User: Which surface of the target, a flavohemoprotein from Actinomycetes, does this 80-residue minibinder cover?

Target: MDKKLLEDSLGIIDLPDDGLTVHFYDILFERYPQVKPMFTRDTRLQAAMLRTAVVSVVDHLDDEDWLTADLGALGRRHADLGVTEPMYAAVAECMIAAMAEIGGSRWTADMTAAWTEALTAVASLMLAGYPASEETSGAA

Starting binder: MSLAAIIGFMYPLLPIAVILQQPNVDPEEFFRRFERFFKRFLERYGIDYDDIDKAEDEGIDTDEFQRRFAEEARDEFLNN

Here is the predicted structure of the unmutated complex.
Amino acid sequence: MDKKLLEDSLGIIDLPDDGLTVHFYDILFERYPQVKPMFTRDTRLQAAMLRTAVVSVVDHLDDEDWLTADLGALGRRHADLGVTEPMYAAVAECMIAAMAEIGGSRWTADMTAAWTEALTAVASLMLAGYPASEETSGAA
Amino acid sequence: MSLAAIIGFMYPLLPIAVILQQPNVDPEEFFRRFERFFKRFLERYGIDYDDIDKAEDEGIDTDEFQRRFAEEARDEFLNN
Repeated sequence: MDKKLLEDSLGIIDLPDDGLTVHFYDILFERYPQVKPMFTRDTRLQAAMLRTAVVSVVDHLDDEDWLTADLGALGRRHADLGVTEPMYAAVAECMIAAMAEIGGSRWTADMTAAWTEALTAVASLMLAGYPASEETSGAA
Repeated sequence: MSLAAIIGFMYPLLPIAVILQQPNVDPEEFFRRFERFFKRFLERYGIDYDDIDKAEDEGIDTDEFQRRFAEEARDEFLNN
């Protein structure tokens, strides 16, 4: 994974306001209209949380403990909440599309590929923390 | 992992997952309830909802935080 390219692309998309969050939710709502009400009037909190998650990905891609333990534990909690594998892909696709939209002519295909690889790796490592069949049996 | 990062990963995905996976849910009502639940949850840990990006994990067991959040959100929103 190209950490330097991810860091450079963050400099393009790190808007001072809630711009990334607004673009992300606009794209999410366009692709999944049923989530339209998630877009609230006060997006500053959403922007802070989303930005923190994105920055955390870039900062920790070379952190072996984060990759092997922290993401797995986080994945286990998402499994407890009923998050399924397609949800990770849906979020990642909308996030990358939002980044590309913000970046405009400054955004490159290499940046898209780098973020796709990074977010796919994060999702895979979170899913590795999912229980086999036993831990999900009680929720249905 | 820092508390702010944990919150950043957990807060967005639950509403998205619920709405996309449970078409019977009224999304606007769900978001209103989820935000209220989240504020109450954070207050029990002394966390200011309006300053989450500055939240410190001083004296907070982050494994317990994650488990408790998942358990309580599941009980509140996922029909257990």

Model: It covers a mostly helical, largely nonpolar surface. Binder helix 1 lies against target M49, A53, L74, H78, V83 and M87. Helix 2 meets target M38, helix 3 rests on target R77 and L81, and the loop between them reaches target L45. All structures and outcomes here are computed predictions, with no binding measurements behind them.

User: Call the best design so far the parent sequence. Binder G8 grazes target M49 and A53, binder K54 has no lasting contact, and binder Q66 rests on target R77. What is the verdict on G8N, K54E and Q66L together?

Model: Predicted to be detrimental. The variant has no reliable placement on the target, so contacts cannot show which mutation is responsible.

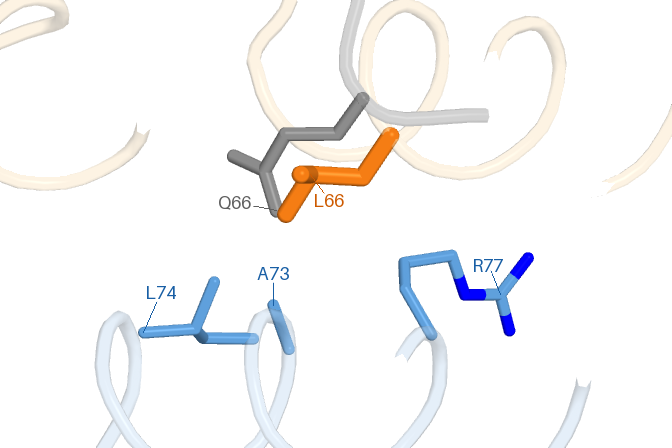
Q66L near target A73, L74 and R77, with the old side chain gray, the new one orange and target residues blue. Dashes in these pictures mark polar contacts in a single prediction; the text goes by what most predictions agree on, which may be fewer bonds.

User: Binder Q21 hydrogen-bonds to target G82 and T84, while binder P12 has no steady partner. Does predicted binding survive P12S, Q21Y and Q66F intact?

Model: No, it is predicted to weaken greatly, and no dependable pose emerges. Tyrosine may be unable to reproduce the glutamine's hydrogen bonds, but the other mutations could matter as much.

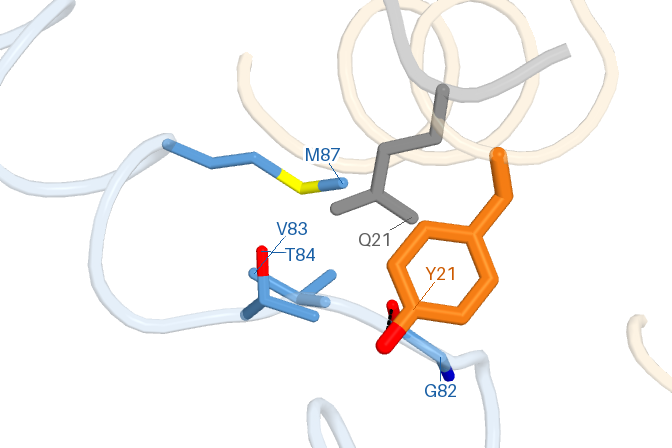
Q21Y beside target G82, V83, T84 and M87.

User: Binder F31, in helix 2, lies against target M38. What is the expected outcome of F31V?

Model: Binding is predicted to improve, so this variant becomes the parent sequence. Valine touches target P37 as well as M38, and binder P15 also reaches that methionine. A smaller side chain may let the binder settle more comfortably here.

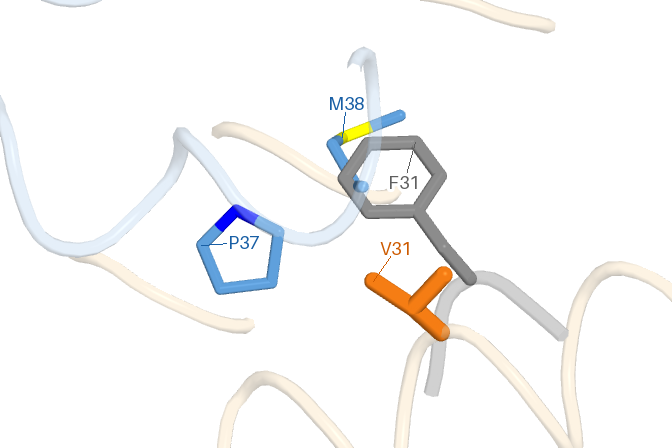
F31V beside target P37 and M38.

User: Binder A5 skims target T52, A53 and S56, binder P15 touches target M38, and binder R74 grazes target D80 and L81. Could A5V, P15S and R74H boost predicted affinity?

Model: No, they are expected to reduce it. Valine engages the alanine's neighbours more fully, serine meets target F39 and histidine meets target L81. However, binder M1, A17 and L20 each lose an interaction, which may outweigh those gains.

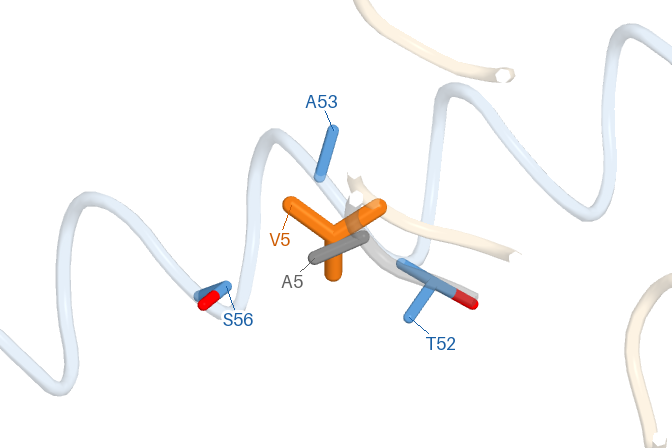
A5V beside target T52, A53 and S56.

User: Binder K39, in helix 2, sits near the similarly charged target R41. Is the K39F variant modelled as tighter or looser?

Model: Looser, in the prediction. The like-charge pairing disappears, but phenylalanine finds no steady partner on the target. The contacts do not readily explain the decline.

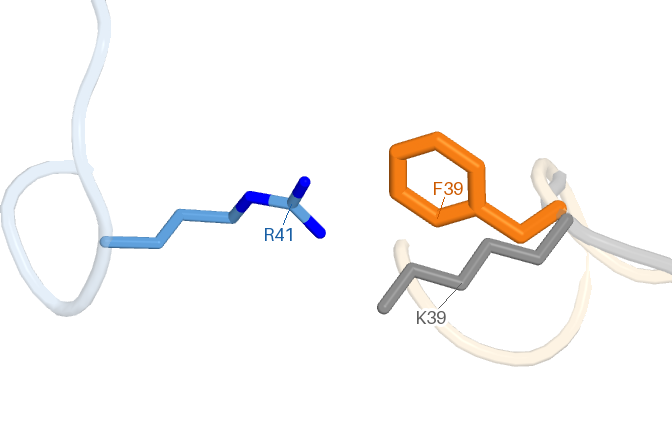
K39F with target R41.

User: Binder M10, in helix 1, lies against target L74, R77 and H78. What is the verdict on M10S?

Model: Detrimental, as computed. Serine only brushes target L74 and H78, and binder F9 loses target M126. A short polar group probably cannot fill the space that methionine occupies.

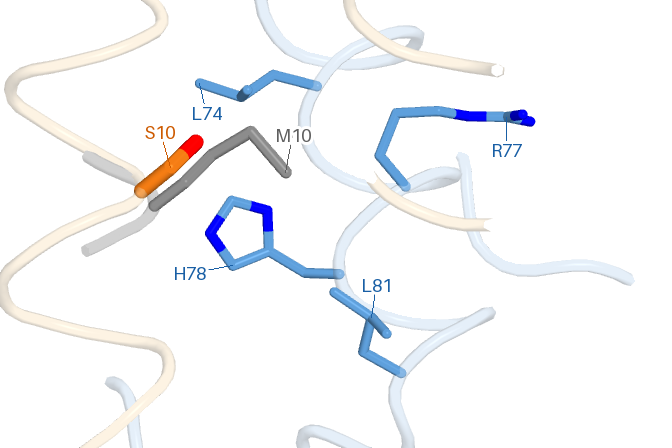
M10S among target L74, R77, H78 and L81.

User: Binder F9 nestles among target A53, W66, L71, L74 and M126. Binder P12 grazes target Y25 and L50, and binder V31 touches target P37 and M38. Does modelled binding survive F9R, P12E and V31Y?

Model: No, it is predicted to weaken sharply, leaving no trustworthy pose. Placing charges in nonpolar surroundings is a plausible cause, although renewed bulk at binder position 31 may contribute.

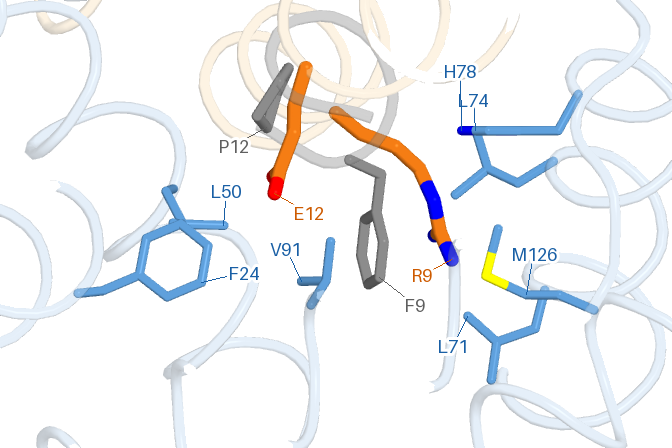
F9R and P12E laid onto the earlier design's pose, near target F24, L50, L71, L74 and M126.

User: Binder L13, in helix 1, contacts target H78, V83, M87 and Y88. Report the expected outcome of L13F combined with V31S.

Model: Likely improved, and both mutations enter the parent sequence. Phenylalanine keeps those partners and adds target V91, while serine keeps target M38 but lets go of P37. The ring may fill the hydrophobic pocket better, though neither mutation is tested alone.

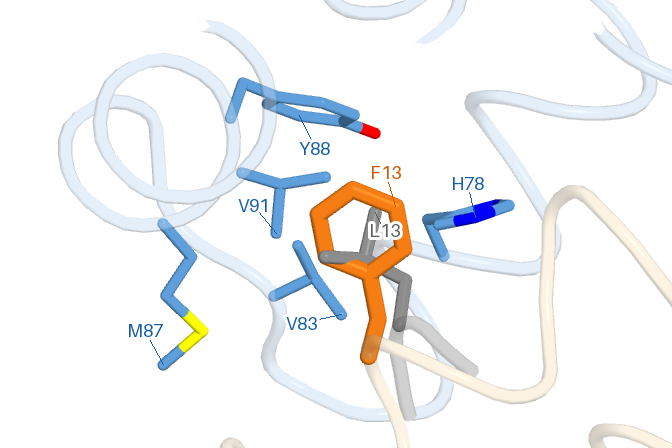
L13F among target H78, V83, M87, Y88 and V91.

User: Binder I52, in the loop, touches target M49, and binder R67 touches target R77. Could I52L and R67P raise predicted affinity?

Model: No, they are expected to lower it. Both new residues keep the same partners, so contacts offer no explanation. Proline may disturb helix 3, since it lacks the backbone hydrogen-bond donor that a helix uses.

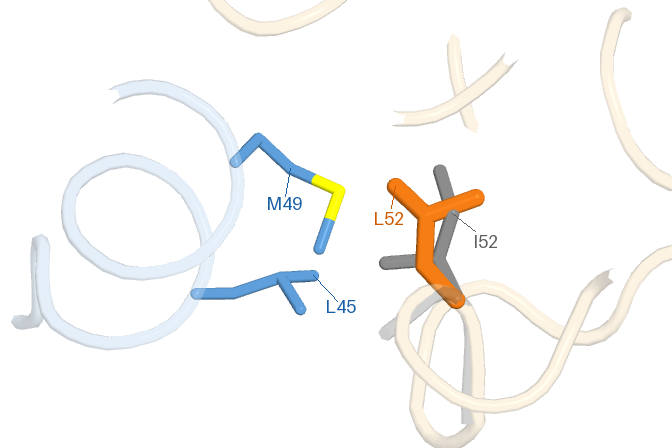
I52L near target L45 and M49.

User: Binder M1 lies against target W66, D70 and L74, with a backbone hydrogen bond to that aspartate. Binder F13 fills the pocket around target Y88. Is the variant with M1H and F13V predicted to be tighter or looser?

Model: Much looser, as modelled. Histidine shifts to target H60. Valine touches target H78, L81 and V83 but no longer M87, Y88 or V91, suggesting it is too short. Either mutation could account for the drop.

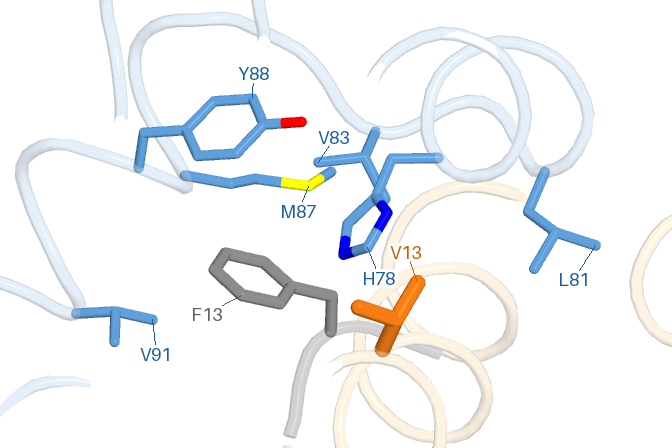
F13V among target H78, L81, V83, M87, Y88 and V91.

User: Binder F30 rests on target M38, while binder Y49 touches target L45 and hydrogen-bonds to target Q46. What is the verdict on F30M with Y49T?

Model: Predicted to be detrimental. The contacts with target M38 and L45 persist, but the bond to Q46 goes, and binder M1 releases target D70. Giving up both aromatic rings may cost more than the new contacts elsewhere repay.

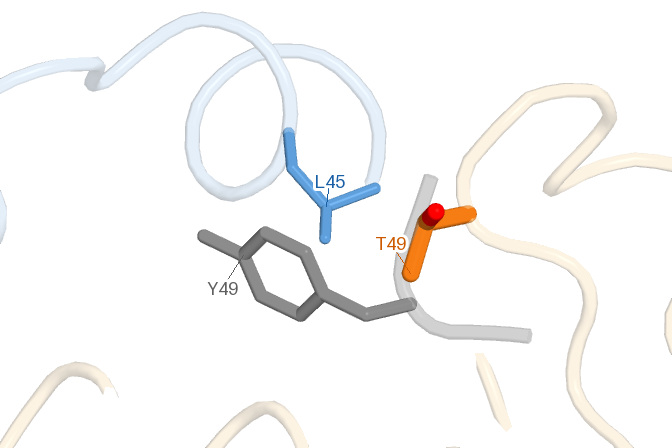
Y49T near target L45, with the old binder laid onto the new pose.

User: Binder Q66, in helix 3, now hydrogen-bonds to the backbone of target L74 and touches target R77. Does predicted binding survive Q66L alone?

Model: Yes, it is computed to stay about level, and the parent sequence is kept. Leucine lies against both residues, perhaps trading the hydrogen bond for nonpolar contact. This hints that G8N or K54E hurts the first variant, although the surrounding sequence differs.

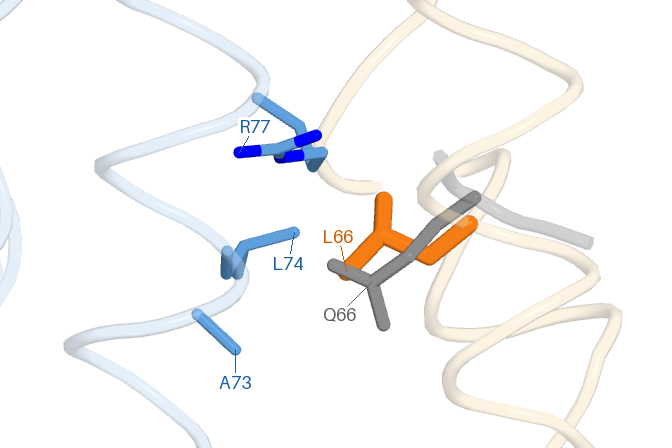
Q66L beside target A73, L74 and R77.

User: Return to binder F30, in helix 2 against target M38. What outcome is expected from F30M alone?

Model: Binding is predicted to be severely impaired. Methionine still touches target M38, while binder Y11 loses target F39. A flat, rigid ring may support this region better than a flexible chain. The contacts do not explain why the decline is larger without Y49T.

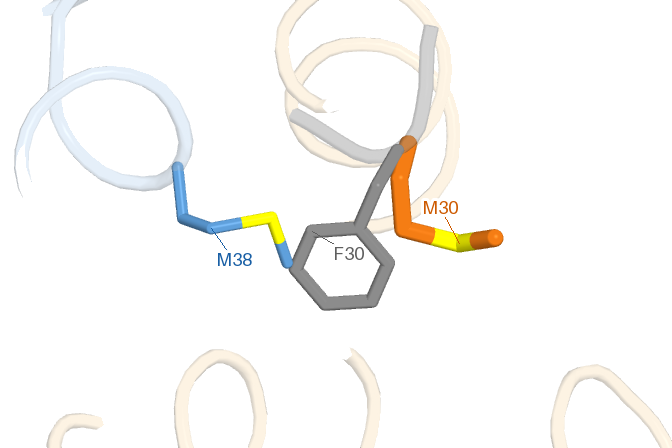
F30M beside target M38.

User: Could F30L, at that same contact, boost modelled affinity?

Model: No, it is expected to reduce it. Leucine also reaches target M38, while binder L20 loses target M87. Both nonaromatic replacements fall short, suggesting that the ring's shape matters beyond its hydrophobicity.

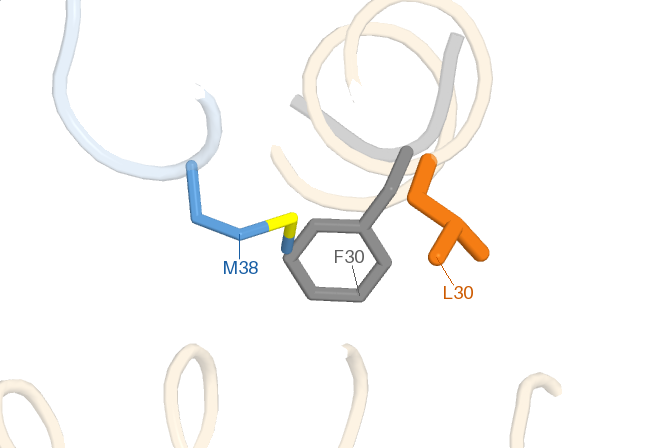
F30L beside target M38.

User: Binder M1 spans target W66, D70 and L74. Is the M1Y variant computed to be tighter or looser?

Model: Looser, by prediction. Tyrosine retains only target W66, and the backbone hydrogen bond to target D70 disappears. Flexible methionine probably seats the start of the chain in a way that a stiff ring cannot.

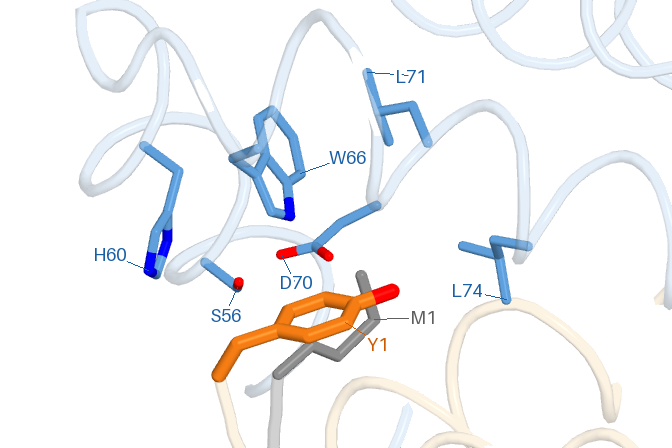
M1Y near target H60, W66, D70 and L74.

User: Binder A73, in helix 3, only just reaches target L81. What is the verdict on A73Y?

Model: Detrimental, as modelled. Tyrosine makes fuller contact with target L81, but binder Q21 loses its hydrogen bond to that residue's backbone, and binder M10 and Y49 each lose a partner. The added bulk may nudge the binder out of position.

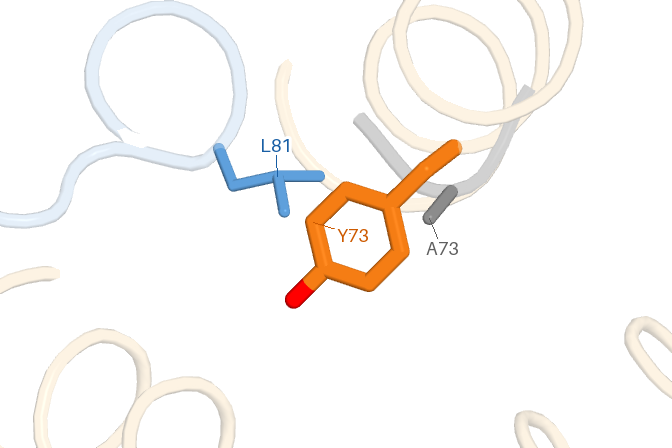
A73Y beside target L81.

User: Binder Y11 touches target F39 and Q46 and hydrogen-bonds to the backbone of target T40. Binder I16 meets target M87, and binder I52 meets target M49. Does predicted binding survive Y11F, I16L and I52V intact?

Model: Yes, and it is predicted to improve, so all three join the parent sequence. Phenylalanine gives up the hydrogen bond and lies against target Q46 and M49, leucine adds target V35, and valine keeps target M49. Helix 1 may fit its nonpolar surroundings better, but no single mutation can take the credit.

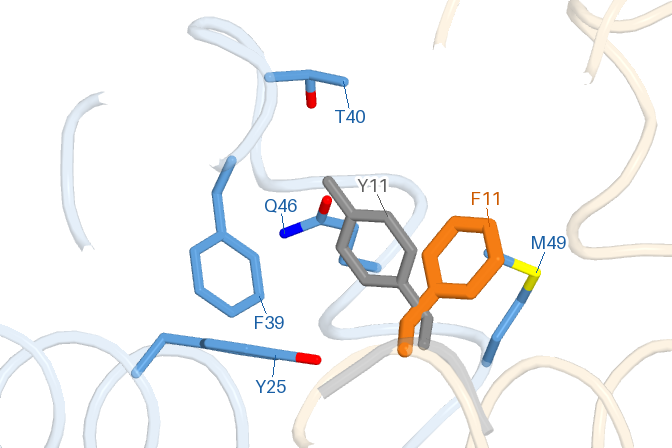
Y11F among target Y25, F39, T40, Q46 and M49.

User: Binder A5 touches target T52 and A53, binder F11 touches target Q46 and M49, and binder L14 touches target L81. Report the expected outcome of A5M, F11V and L14I.

Model: Likely impaired relative to the parent sequence. Methionine reaches target S56 and W66 instead, valine merely brushes target F39 and Q46, and isoleucine keeps target L81. Binder P12 and L16 also lose contacts, so redistributing bulk may unsettle helix 1.

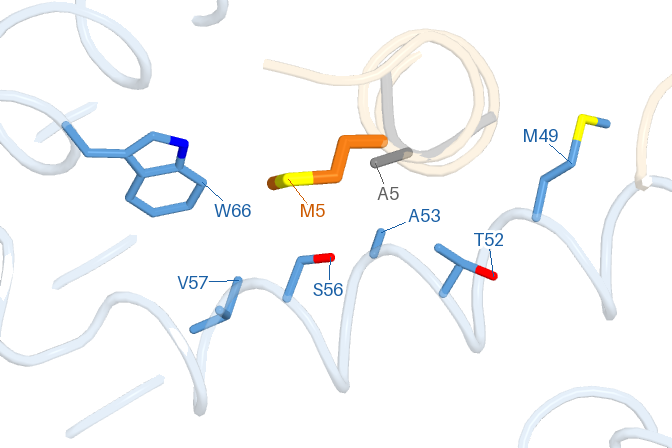
A5M near target T52, A53, S56 and W66.

User: Which design comes out best overall?

Model: The one carrying Y11F, L13F, I16L, F31S and I52V relative to the start. It is predicted to bind far better than the starting binder, with a confidently modelled interface.

Final binder: MSLAAIIGFMFPFLPLAVILQQPNVDPEEFSRRFERFFKRFLERYGIDYDDVDKAEDEGIDTDEFQRRFAEEARDEFLNN

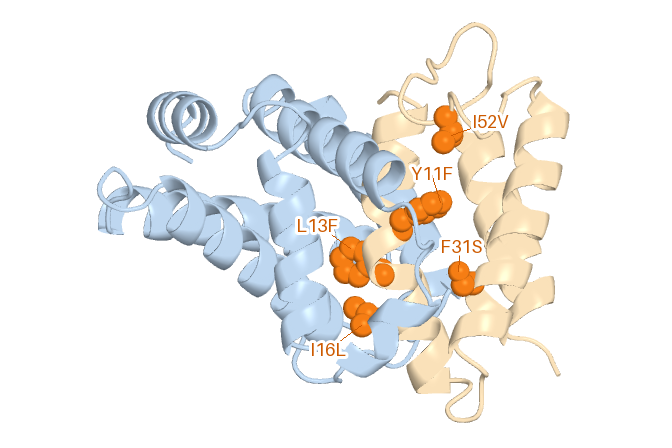
The whole final complex, with the target pale blue, the binder pale orange and side chains that differ from the start as orange spheres.

User: What does this target want from a binder?

Model: The predictions favor a hydrophobic helix 1 as the core of the interface. Binder F9 sits against target A53, V57, L71 and L74, and binder F13 fills the pocket formed by target H78, V83, M87, Y88 and V91. A long nonpolar side chain suits binder position 10, against target R77 and H78. Binder F11 and L16 extend this surface toward target M49 and V35, though their support comes from combined mutations.

Around that core, the predictions favor methionine at binder position 1 near target W66 and D70. Beside target M38, they favor phenylalanine at binder position 30 and a small residue, valine or serine, at 31. Helix 3 covers target R77 and L81, and accepts glutamine or leucine at position 66.

They disfavor serine at binder position 10, losing the ring at 30, and adding one at 1, 39 or 73. Less certainly, because other mutations accompany them, they disfavor charges at 9 and 12, valine at 11 or 13, larger residues at 5, tyrosine at 21 and proline in helix 3. An extra local contact appears to be worth little when it displaces contacts elsewhere.